# An antibody Fv against ribosomal silencing factor RsfS

The target, RsfS from a Flavobacteriales bacterium: MKINKVLKTSEILSSIIIKGMQEVKAKEIVSLDLRNIEVSICDFFIVCHSTSNTHSSAIAESVIEETLLSFKEKPWQKEGLTNGDWILLDYGNVVVHIFQKEIRDYYKIEKLWGDANIEVIKETG

The starting Fv, with each chain numbered sequentially: VH: EVQLQQSGPELVKPGASVKMSCKASGYTFTDEFIHWVKQKPGQGLEWIGYIYPDTGSTKYNEKFKGKATLTSDKSSSTAYMELSSLASEDSAVYYCARLGSGYALGYWGQGTLVTVSA VL: NIMMTQSPSSLAVSAGEKVTMSCKSSQSLYIRGLFLYALAWYQQKPGQSPKLLIYWASTRYSGVPDRFTGSGSGTDFTLTISSVQAEDLAVYYCHQNNGGSTFGGGTKLEIK

In silico complex, binder last:
């Protein structure tokens, strides 16, 4: 019963996160559904990249604002890795990854979790 | 079959420079970072730096800043390392390597021996 | 910079014996967003390029025999060879690649 509630909640939270990313034109937004892999891993990784450190910060703030306003959730932890070239927002069951492009290309986390169900969020004009 | 083919051995004089190559095949060259590693005879491995061929961006171990210069040529799928102001401590085998699984260096060239002789 | 310290620097064992070698980092190698340790082990046989054995602290690379086992967490990691064979004569290096790259000093394994 708790698992079913968490899955529904994490799907809604993921949608709100994606909306926050889109609001400030985050690049190449990808949702990795990890629920079919291992119960000790979170439900989703939501991944995007930015064009600059300023853009990375704007994406993080937009996501945080959207999740607070639309779902009364804020991240359990916000962390800037590699001097802010990789911002991590940990919502527990959903983890948000905001990379600078080059750092995304270095870590290739989509390949690391290649068994996940991957959804590429299409850009609309 | 990913392959990294390195240029042949170099015998050079102190104070000179040397430029060695690492030709990549079996994958899209611009998709992957190329790392360079030094190994002095009978000693351990020491990371020099990496280059991202897509952008030309580099990162260096602080010990090798000013000593090593990393470049690449997309059209020939080749990475290069130039060592300047050669001295006896620069005598080593130099490897190029590409990331594989787990951010680990899964693909290695055969090494380029550089010998600096007085 | 993350320092990597390997011990022992060398050891000699008879074929069939169990070997354990240690790698310690100056700070945790845990990557929180990935739930993994960025620690790898390499084998370098005489005259050859290094060869990847273990990544993510405990995952065997393709083609690596199951007598090689990586373990550990945080700052303390171990490579174990459960029954050493003659072809395992090599120097073994640990390596971290989280925001910079550092190799340990190596452990030389000899077969008596």
């Amino acid at each position: 019963m708790k698992i079913n509630k968490v899955l529904k909640t994490s799907e809604i939270l993921s949608s709100i996160i994606i909306k926050g990313m889109q609001e400030v034109k985050a690049k190449e937004i990808v949702s990795l559904d990890l629920r079919n892999i291992e119960v000790s891993i979170c439900d989703f990784f939501i991944v995007c990249h930015s064009t600059s450190n300023t853009h990375s910060s704007a994406i993080a703030e937009s996501v945080i604002e959207e999740t607070l306003l639309s779902f009364k959730e804020k991240p359990w932890q916000k962390e800037g890795l590699t001097n802010g070239d990789w911002i991590l927002l940990d919502y527990g069951n959903v983890v948000v990854h905001i990379f600078q492009k080059e750092i995304r290309d270095y870590y290739k986390i989509e390949k690391l979790w290649g068994d996940a169900n991957i959804e590429v969020i299409k850009e609309t004009g | 079959e990913v392959q990294l083919q390195q240029s042949g051995p170099e015998l050079v004089k102190p104070g000179a420079s040397v430029k060695m190559s690492c030709k990549a095949s079996g994958y899209t060259f611009t998709d992957e970072f190329i790392h360079w590693v030094k190994q002095k005879p009978g000693q351990g491995l020491e990371w020099i730096g990496y280059i991202y061929p897509d952008t030309g961006s580099t990162k260096y171990n602080e010990k090798f800043k000013g000593k090593a210069t990393l470049t690449s040529d997309k059209s020939s799928s080749t990475a290069y390392m130039e060592l300047s102001s050669l001295a006896s401590e620069d005598s080593a085998v130099y490897y190029c390597a590409r990331l594989g699984s787990g951010y680990a260096l899964g693909y290695w060239g055969q090494g380029t021996l550089v010998t600096v002789s007085a | 910079n993350i320092m990597m310290t390997q011990s022992p620097s060398s050891l000699a064992v008879s074929a069939g014996e169990k070997v354990t070698m240690s790698c310690k980092s100056s700070q945790s190698l845990y990557i929180r967003g990935l739930f993994l340790y960025a620690l790898a082990w390499y084998q370098q046989k005489p005259g050859q390029s290094p060869k990847l054995l273990i990544y993510w602290a405990s995952t065997r690379y393709s083609g690596v025999p199951d007598r090689f086992t990586g373990s550990g967490s945080g700052t303390d990691f171990t490579l174990t060879i459960s029954s050493v064979q003659a072809e395992d004569l090599a120097v073994y290096y640990c390596h971290q690649n989280n925001g910079g790259s550092t190799f340990g000093g190596g452990t030389k394994l000899e077969i008596k």

All structures here were modelled, and the effects on binding were predicted by scoring them rather than measured.

## Light CDR1 and the loops around it

The first variant, light Ile31Gly with Arg32Lys, was predicted to weaken binding relative to the starting baseline. Ile31 had packed on target Trp86, while Arg32 had hydrogen-bonded to target Gln77 and formed a salt bridge with Asp90. The variant could not be placed reliably. Glycine removes a packing surface and loosens a loop, either of which may have hurt.

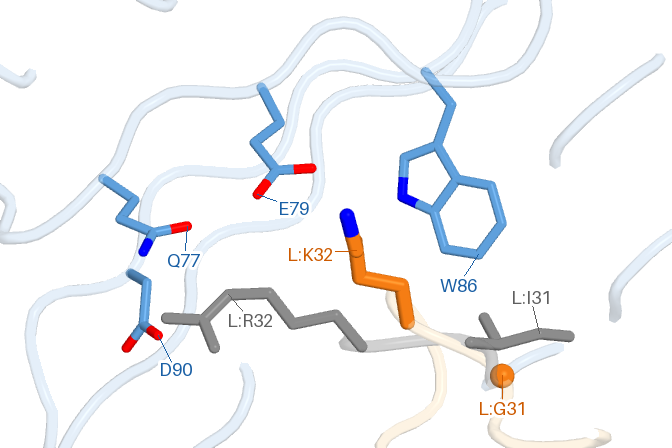
Light Ile31Gly and Arg32Lys near target Gln77, Trp86 and Asp90, with old side chains gray, new ones orange and target residues blue. Dashes in these pictures mark polar contacts in a single prediction; some don't hold up in repeat predictions, and the text doesn't count them.

Heavy Leu99Gln and Tyr103Val, combined with light Ile31Met and Leu34Val, scored about level with the baseline. Heavy Gln99 gained a hydrogen bond to the backbone of target Tyr106, while Val103 lost the one to Tyr107 but packed on both rings. Light Met31 added contact with target Tyr107, and the shorter Val34 no longer reached Trp86. Gains and losses may have cancelled, and the baseline stayed.

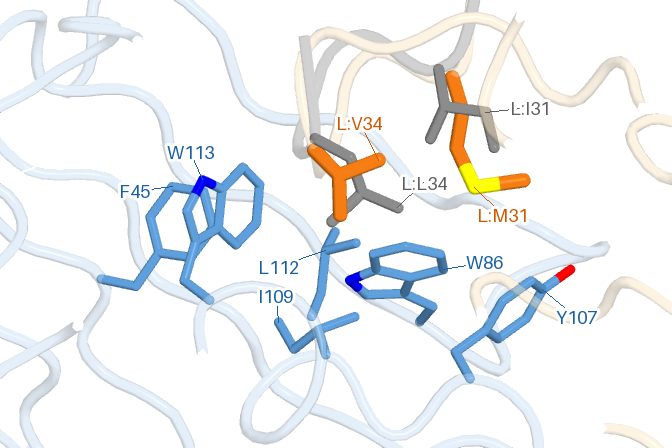
Light Ile31Met and Leu34Val beside target Trp86, Tyr107, Ile109 and Leu112.

Heavy Ser57Ile with light Arg32Met, Leu34Gly and Trp56Phe was expected to reduce affinity sharply. No dependable pose emerged. The edits removed heavy Ser57's hydrogen bond to target Glu102, the charge at light 32, and the light Leu34 side chain that had lain against target Trp86, Ile109 and Leu112. They also shrank the ring beside Leu112, so no single loss could be blamed.

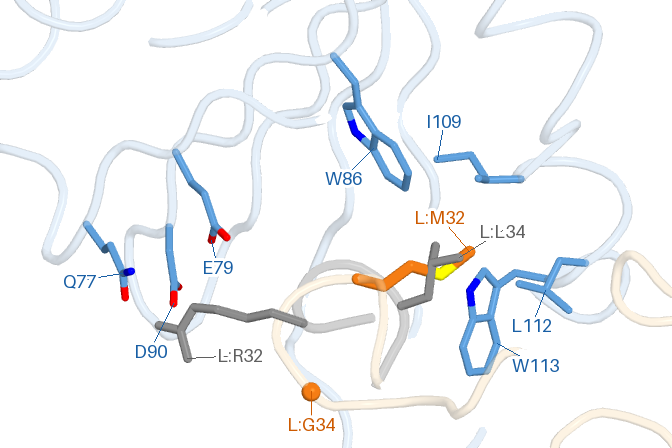
Light Arg32Met and Leu34Gly overlaid on the earlier pose, near target Asp90, Trp86, Ile109 and Leu112.

A variant carrying heavy Leu99Tyr and light Arg32Trp, Phe35Ser and Leu36Phe was far inferior by the score. Its placement was uncertain. Serine could hardly replace light Phe35's packing on target Phe45, and tryptophan could not form a salt bridge. The larger rings at heavy 99 and light 36 may also have fitted poorly against target Tyr106 and Leu112.

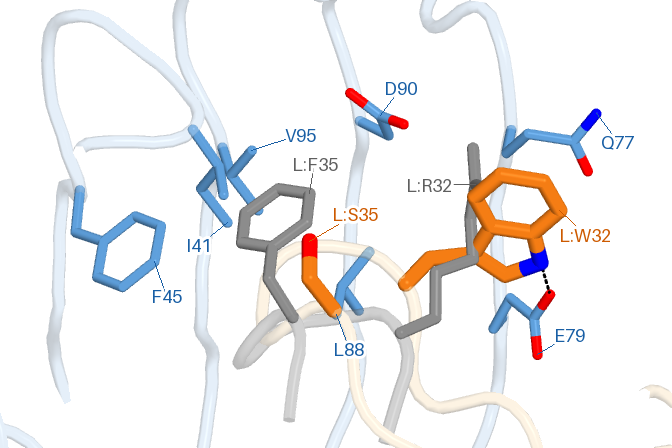
Light Arg32Trp and Phe35Ser with target Phe45, Gln77, Glu79 and Asp90.

Heavy Tyr52Gly, Ser57Asn and Tyr103Phe, together with light Arg32Phe, were predicted to weaken binding greatly. Again the pose was unresolved. Heavy Tyr52 had packed on target Glu102 and Asp105 and hydrogen-bonded to the latter, which a glycine without a side chain cannot reproduce. Heavy 103 lost its hydroxyl and light 32 its charge. These variants were all set aside.

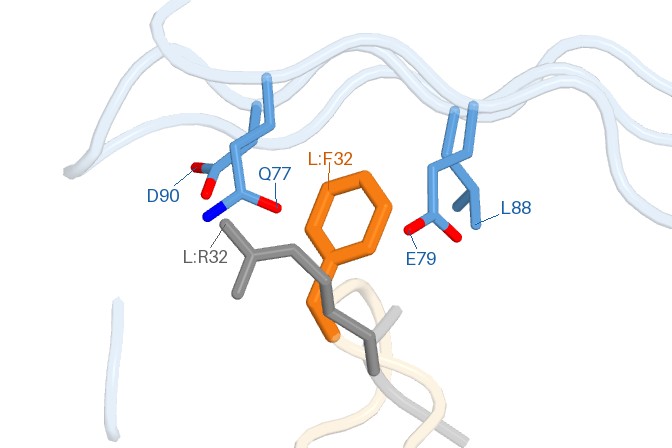
Light Arg32Phe among target Gln77, Glu79, Leu88 and Asp90.

Heavy Tyr103Thr with light Arg32Lys, Phe35Tyr and Gly99Ile proved superior by the score and became the baseline. Light Lys32 formed a salt bridge with target Glu79 in place of Asp90 and packed on Leu88, while light Tyr35 kept target Phe45 and added Ile41. Heavy Thr103 gave up a backbone hydrogen bond but packed on target Tyr106 and Tyr107. Light Ile99 made no consistent contact in this model. Lysine's presence here suggested that Ile31Gly had been the liability in the first variant.

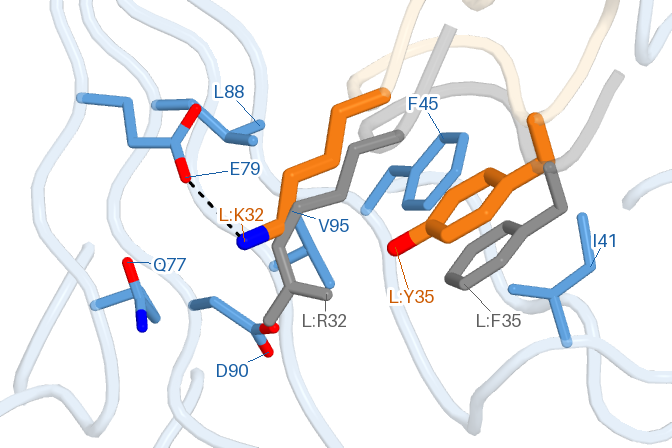
Light Arg32Lys and Phe35Tyr beside target Ile41, Phe45, Glu79 and Leu88.

## The loops facing target Glu102 to Tyr107

Heavy Phe33Trp and Tyr50Asn left predicted binding essentially unchanged, and were not kept. Trp33 hydrogen-bonded to the backbone of target Glu102 but stopped packing on Asp105. Asn50 lost tyrosine's hydrogen bond to Glu102 and only grazed Tyr106. Elsewhere, one new salt bridge came with two close approaches of like charges, plausibly an even trade.

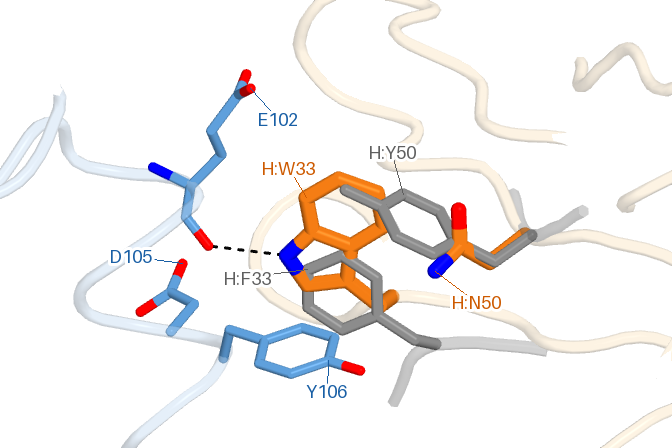
Heavy Phe33Trp and Tyr50Asn facing target Glu102, Asp105 and Tyr106.

Affinity was expected to fall when heavy Phe33Trp was joined by heavy Tyr50Ile and light Leu34Val and Asn98Phe, so the baseline held. Heavy Ile50 packed on target Tyr106 but could not hydrogen-bond to Glu102. Light Val34 lost target Tyr107, while light Phe98 packed on it and hydrogen-bonded through its own backbone. The whole pose shifted, making the cause hard to locate.

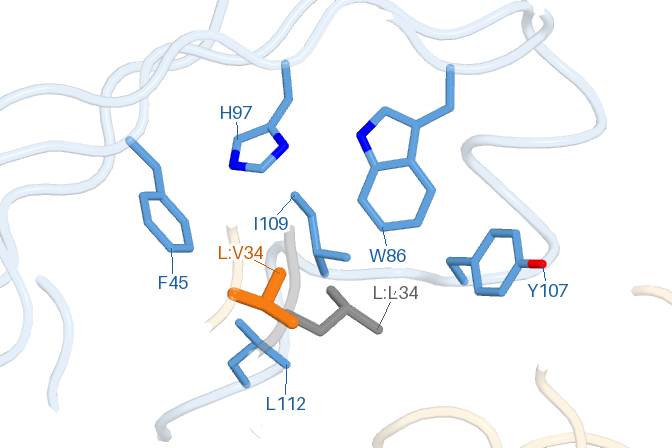
Light Leu34Val near target Trp86, Tyr107, Ile109 and Leu112.

Light Leu36Lys with Asn98Asp was predicted to strengthen binding, and both edits were carried forward. Lys36 still packed on target Leu112, as lysine's long hydrocarbon stem allows. Asp98 kept the hydrogen bond to target Tyr107, and a carboxylate can be a strong acceptor for a tyrosine hydroxyl. However, light Asn97 lost its hydrogen bonds to target Tyr106, and the contacts alone did not explain the gain.

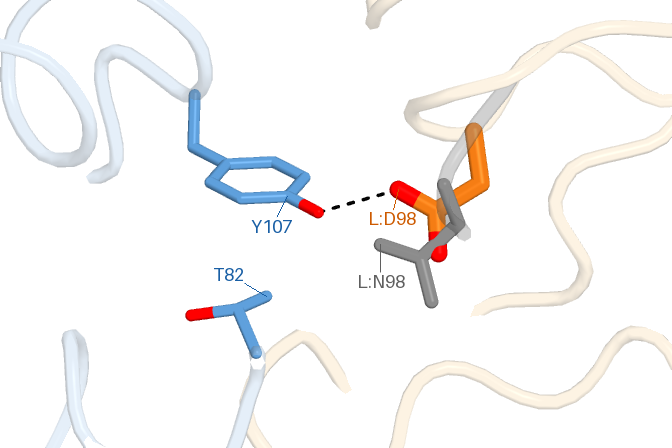
Light Asn98Asp beside target Thr82 and Tyr107.

With heavy Tyr50Phe and Ser57Lys, the score hardly moved and the baseline remained. Phe50 made only slight contact with target Tyr106. Lys57 packed on target Glu102 in place of serine's hydrogen bond, without forming a salt bridge. Placing opposite charges side by side did not guarantee that they paired.

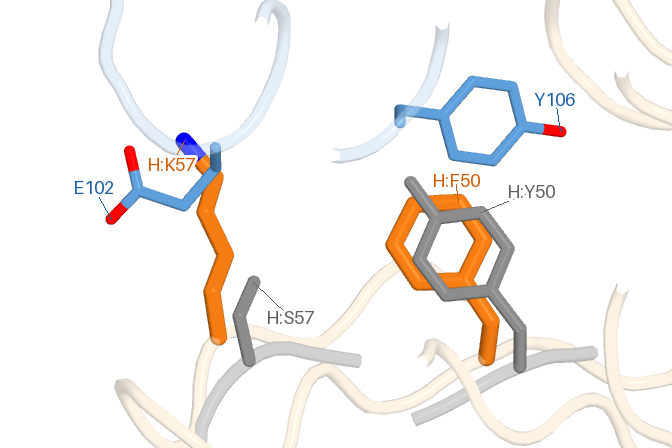
Heavy Tyr50Phe and Ser57Lys near target Glu102 and Tyr106.

## The CDR3 loops and light CDR1

Heavy Thr103Val with light Tyr35Asn was far inferior by the score. Heavy Val103 packed on the same two target tyrosines as threonine had. Light Asn35 kept target Ile41 but lost Phe45, and light Lys32 and Leu34 each lost a packing contact. Since heavy Val103 had appeared in a neutral variant earlier, losing the ring at light 35 was the likelier cause.

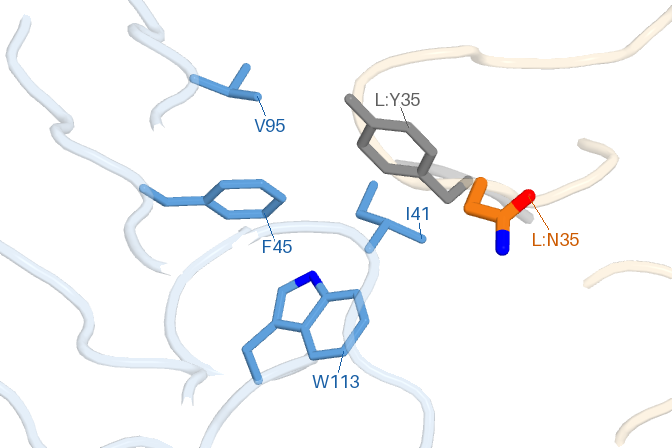
Light Tyr35Asn beside target Ile41 and Phe45.

A large loss of affinity was expected from heavy Gly100Trp with light Trp56Lys, Asp98Met and Ile99Tyr. The model offered no trustworthy placement. In the baseline, light Trp56 packed on target Leu112, light Asp98 hydrogen-bonded to target Tyr107, and light Ile99 now rested on target Tyr106 and Tyr107. All three were replaced, and a tryptophan at heavy 100 may simply have lacked room.

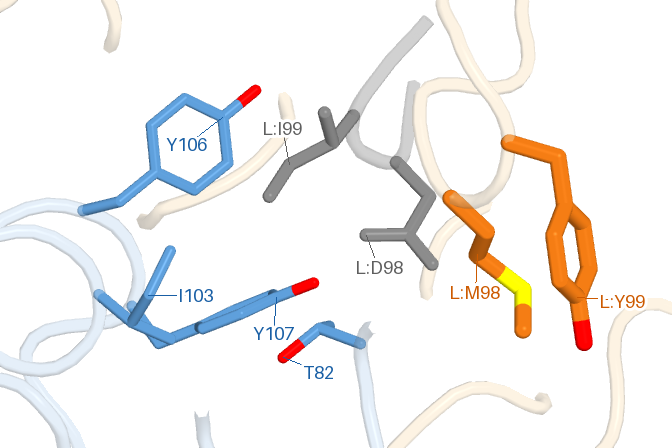
Light Asp98Met and Ile99Tyr overlaid on the earlier pose, near target Ile103, Tyr106 and Tyr107.

Light Gly33Asp and Leu34Asn were predicted to weaken binding severely. This variant also lacked a reliable pose. Gly33 had lightly brushed target Leu81, Trp86, Leu88, His97 and Ile109, and Leu34 had packed on Trp86, Tyr107, Ile109 and Leu112. Burying polar groups on this largely hydrophobic surface would probably cost them water without offering good partners. The baseline was unchanged through these variants.

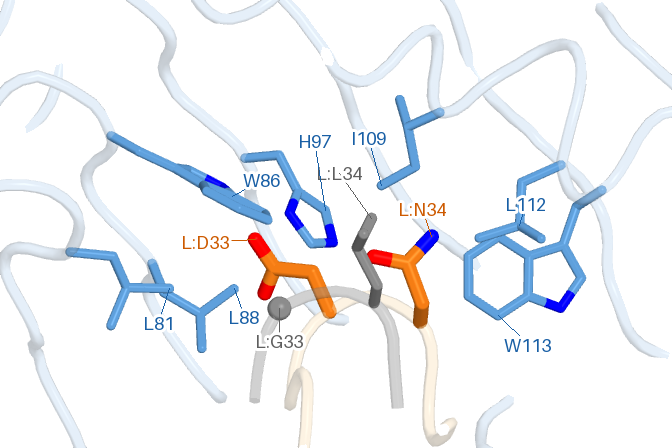
Light Gly33Asp and Leu34Asn overlaid on the earlier pose, among target Leu81, Trp86, Leu88, Ile109 and Leu112.

Heavy Leu99Thr with Ser101Asp was expected to enhance affinity, and this pair entered the baseline. Ser101 had made no lasting contact, whereas Asp101 formed a salt bridge with target Lys111. Thr99 gave up leucine's packing on target Tyr106, but light Asn97 regained a backbone hydrogen bond there and light Asp98 packed on target Tyr107. The new charge pair was a plausible contributor, though neither edit was tested alone.

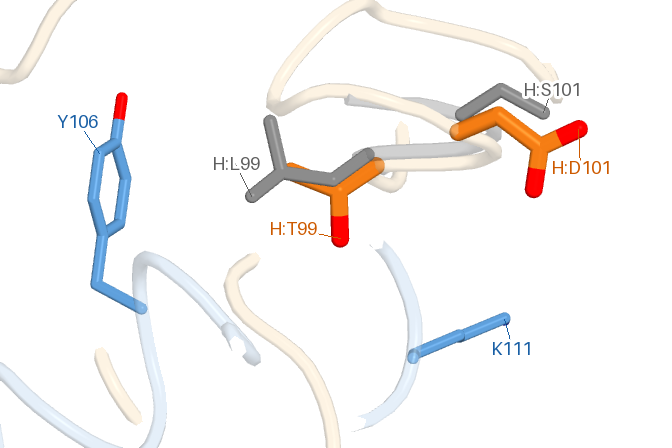
Heavy Leu99Thr and Ser101Asp with target Tyr106 and Lys111.

Heavy Phe33Tyr and light Gly33His gave a much inferior score and were dropped. Heavy Tyr33 traded packing on target Glu102 for a hydrogen bond to its backbone. Light His33 hydrogen-bonded to target Glu79 and packed on Trp86 and Leu88, but light Lys32 lost a hydrogen bond to target Gln77 and light Asp98 its packing on Tyr107. Despite the new contacts, a side chain at light 33 may have crowded the loop.

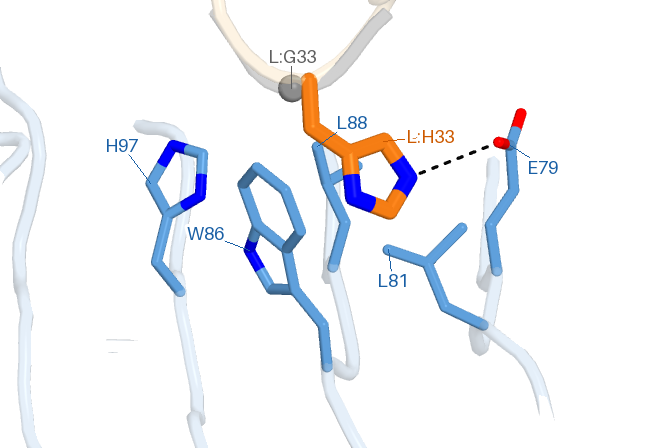
Light Gly33His among target Glu79, Trp86 and Leu88.

Light Lys36Phe with Ile99Asp was predicted to weaken binding substantially, and the baseline stood. Phe36 packed on target Leu112 and Trp113 just as lysine had. Asp99 lost isoleucine's packing on target Tyr106 and Tyr107, and heavy Asp101's salt bridge to target Lys111 also disappeared. The charge at light 99 seemed the more likely problem, although both variants containing light Phe36 fared badly.

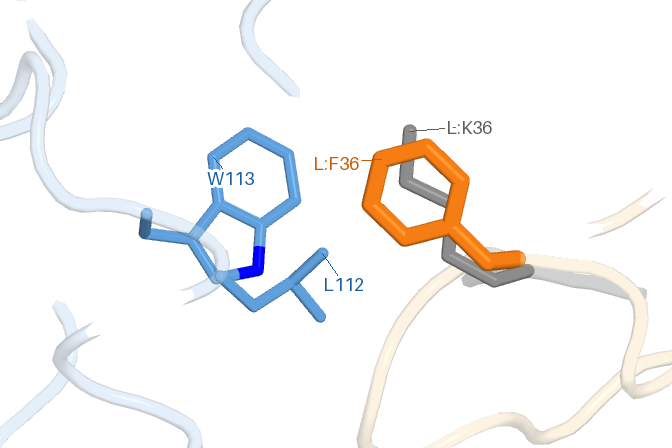
Light Lys36Phe against target Leu112 and Trp113.

## The whole interface

The best design carried heavy Leu99Thr, Ser101Asp and Tyr103Thr with light Arg32Lys, Phe35Tyr, Leu36Lys, Asn98Asp and Gly99Ile. It was far superior to the start by the score, and its interface was modelled with confidence.

Its sequence: VH: EVQLQQSGPELVKPGASVKMSCKASGYTFTDEFIHWVKQKPGQGLEWIGYIYPDTGSTKYNEKFKGKATLTSDKSSSTAYMELSSLASEDSAVYYCARTGDGTALGYWGQGTLVTVSA VL: NIMMTQSPSSLAVSAGEKVTMSCKSSQSLYIKGLYKYALAWYQQKPGQSPKLLIYWASTRYSGVPDRFTGSGSGTDFTLTISSVQAEDLAVYYCHQNDIGSTFGGGTKLEIK

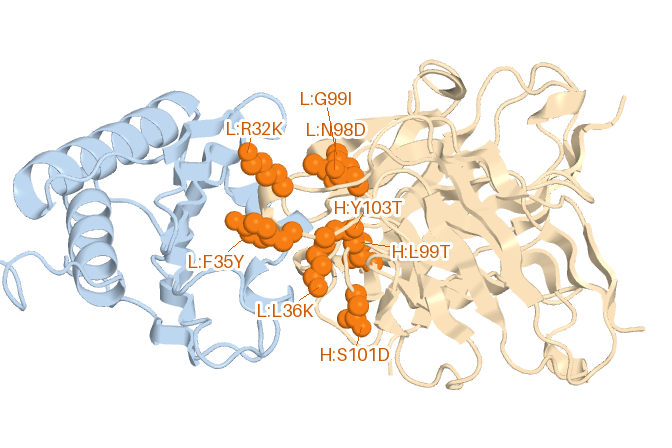
The final complex, with the target pale blue, the binder pale orange and side chains that differ from the start as orange spheres.

The predictions favored close hydrophobic packing from light CDR1: Ile31 on target Trp86, Leu34 among target Trp86, Tyr107, Ile109 and Leu112, and an aromatic ring at light 35 on target Ile41 and Phe45. Light Lys36 and Trp56 also covered target Leu112. Target Tyr106 and Tyr107 suited compact, branched neighbors at heavy 103 and light 99, with a hydrogen-bond acceptor at light 98.

Around these contacts, the predictions favored complementary charges: light Lys32 for target Glu79, heavy Asp101 for target Lys111 and heavy Glu32 for target Lys108. Heavy Phe33 and Tyr52 packed on target Glu102 and Asp105, with hydrogen bonds from the hydroxyls of heavy Tyr52, Thr55 and Ser57. Heavy 50 appeared comparatively tolerant.

Because edits always came in groups, the warnings remain inferences. The predictions argued against glycine at light 31 or 34, removing the charge at light 32, replacing light Gly33, polar residues at light 34, losing the ring at light 35, and an acid at light 99.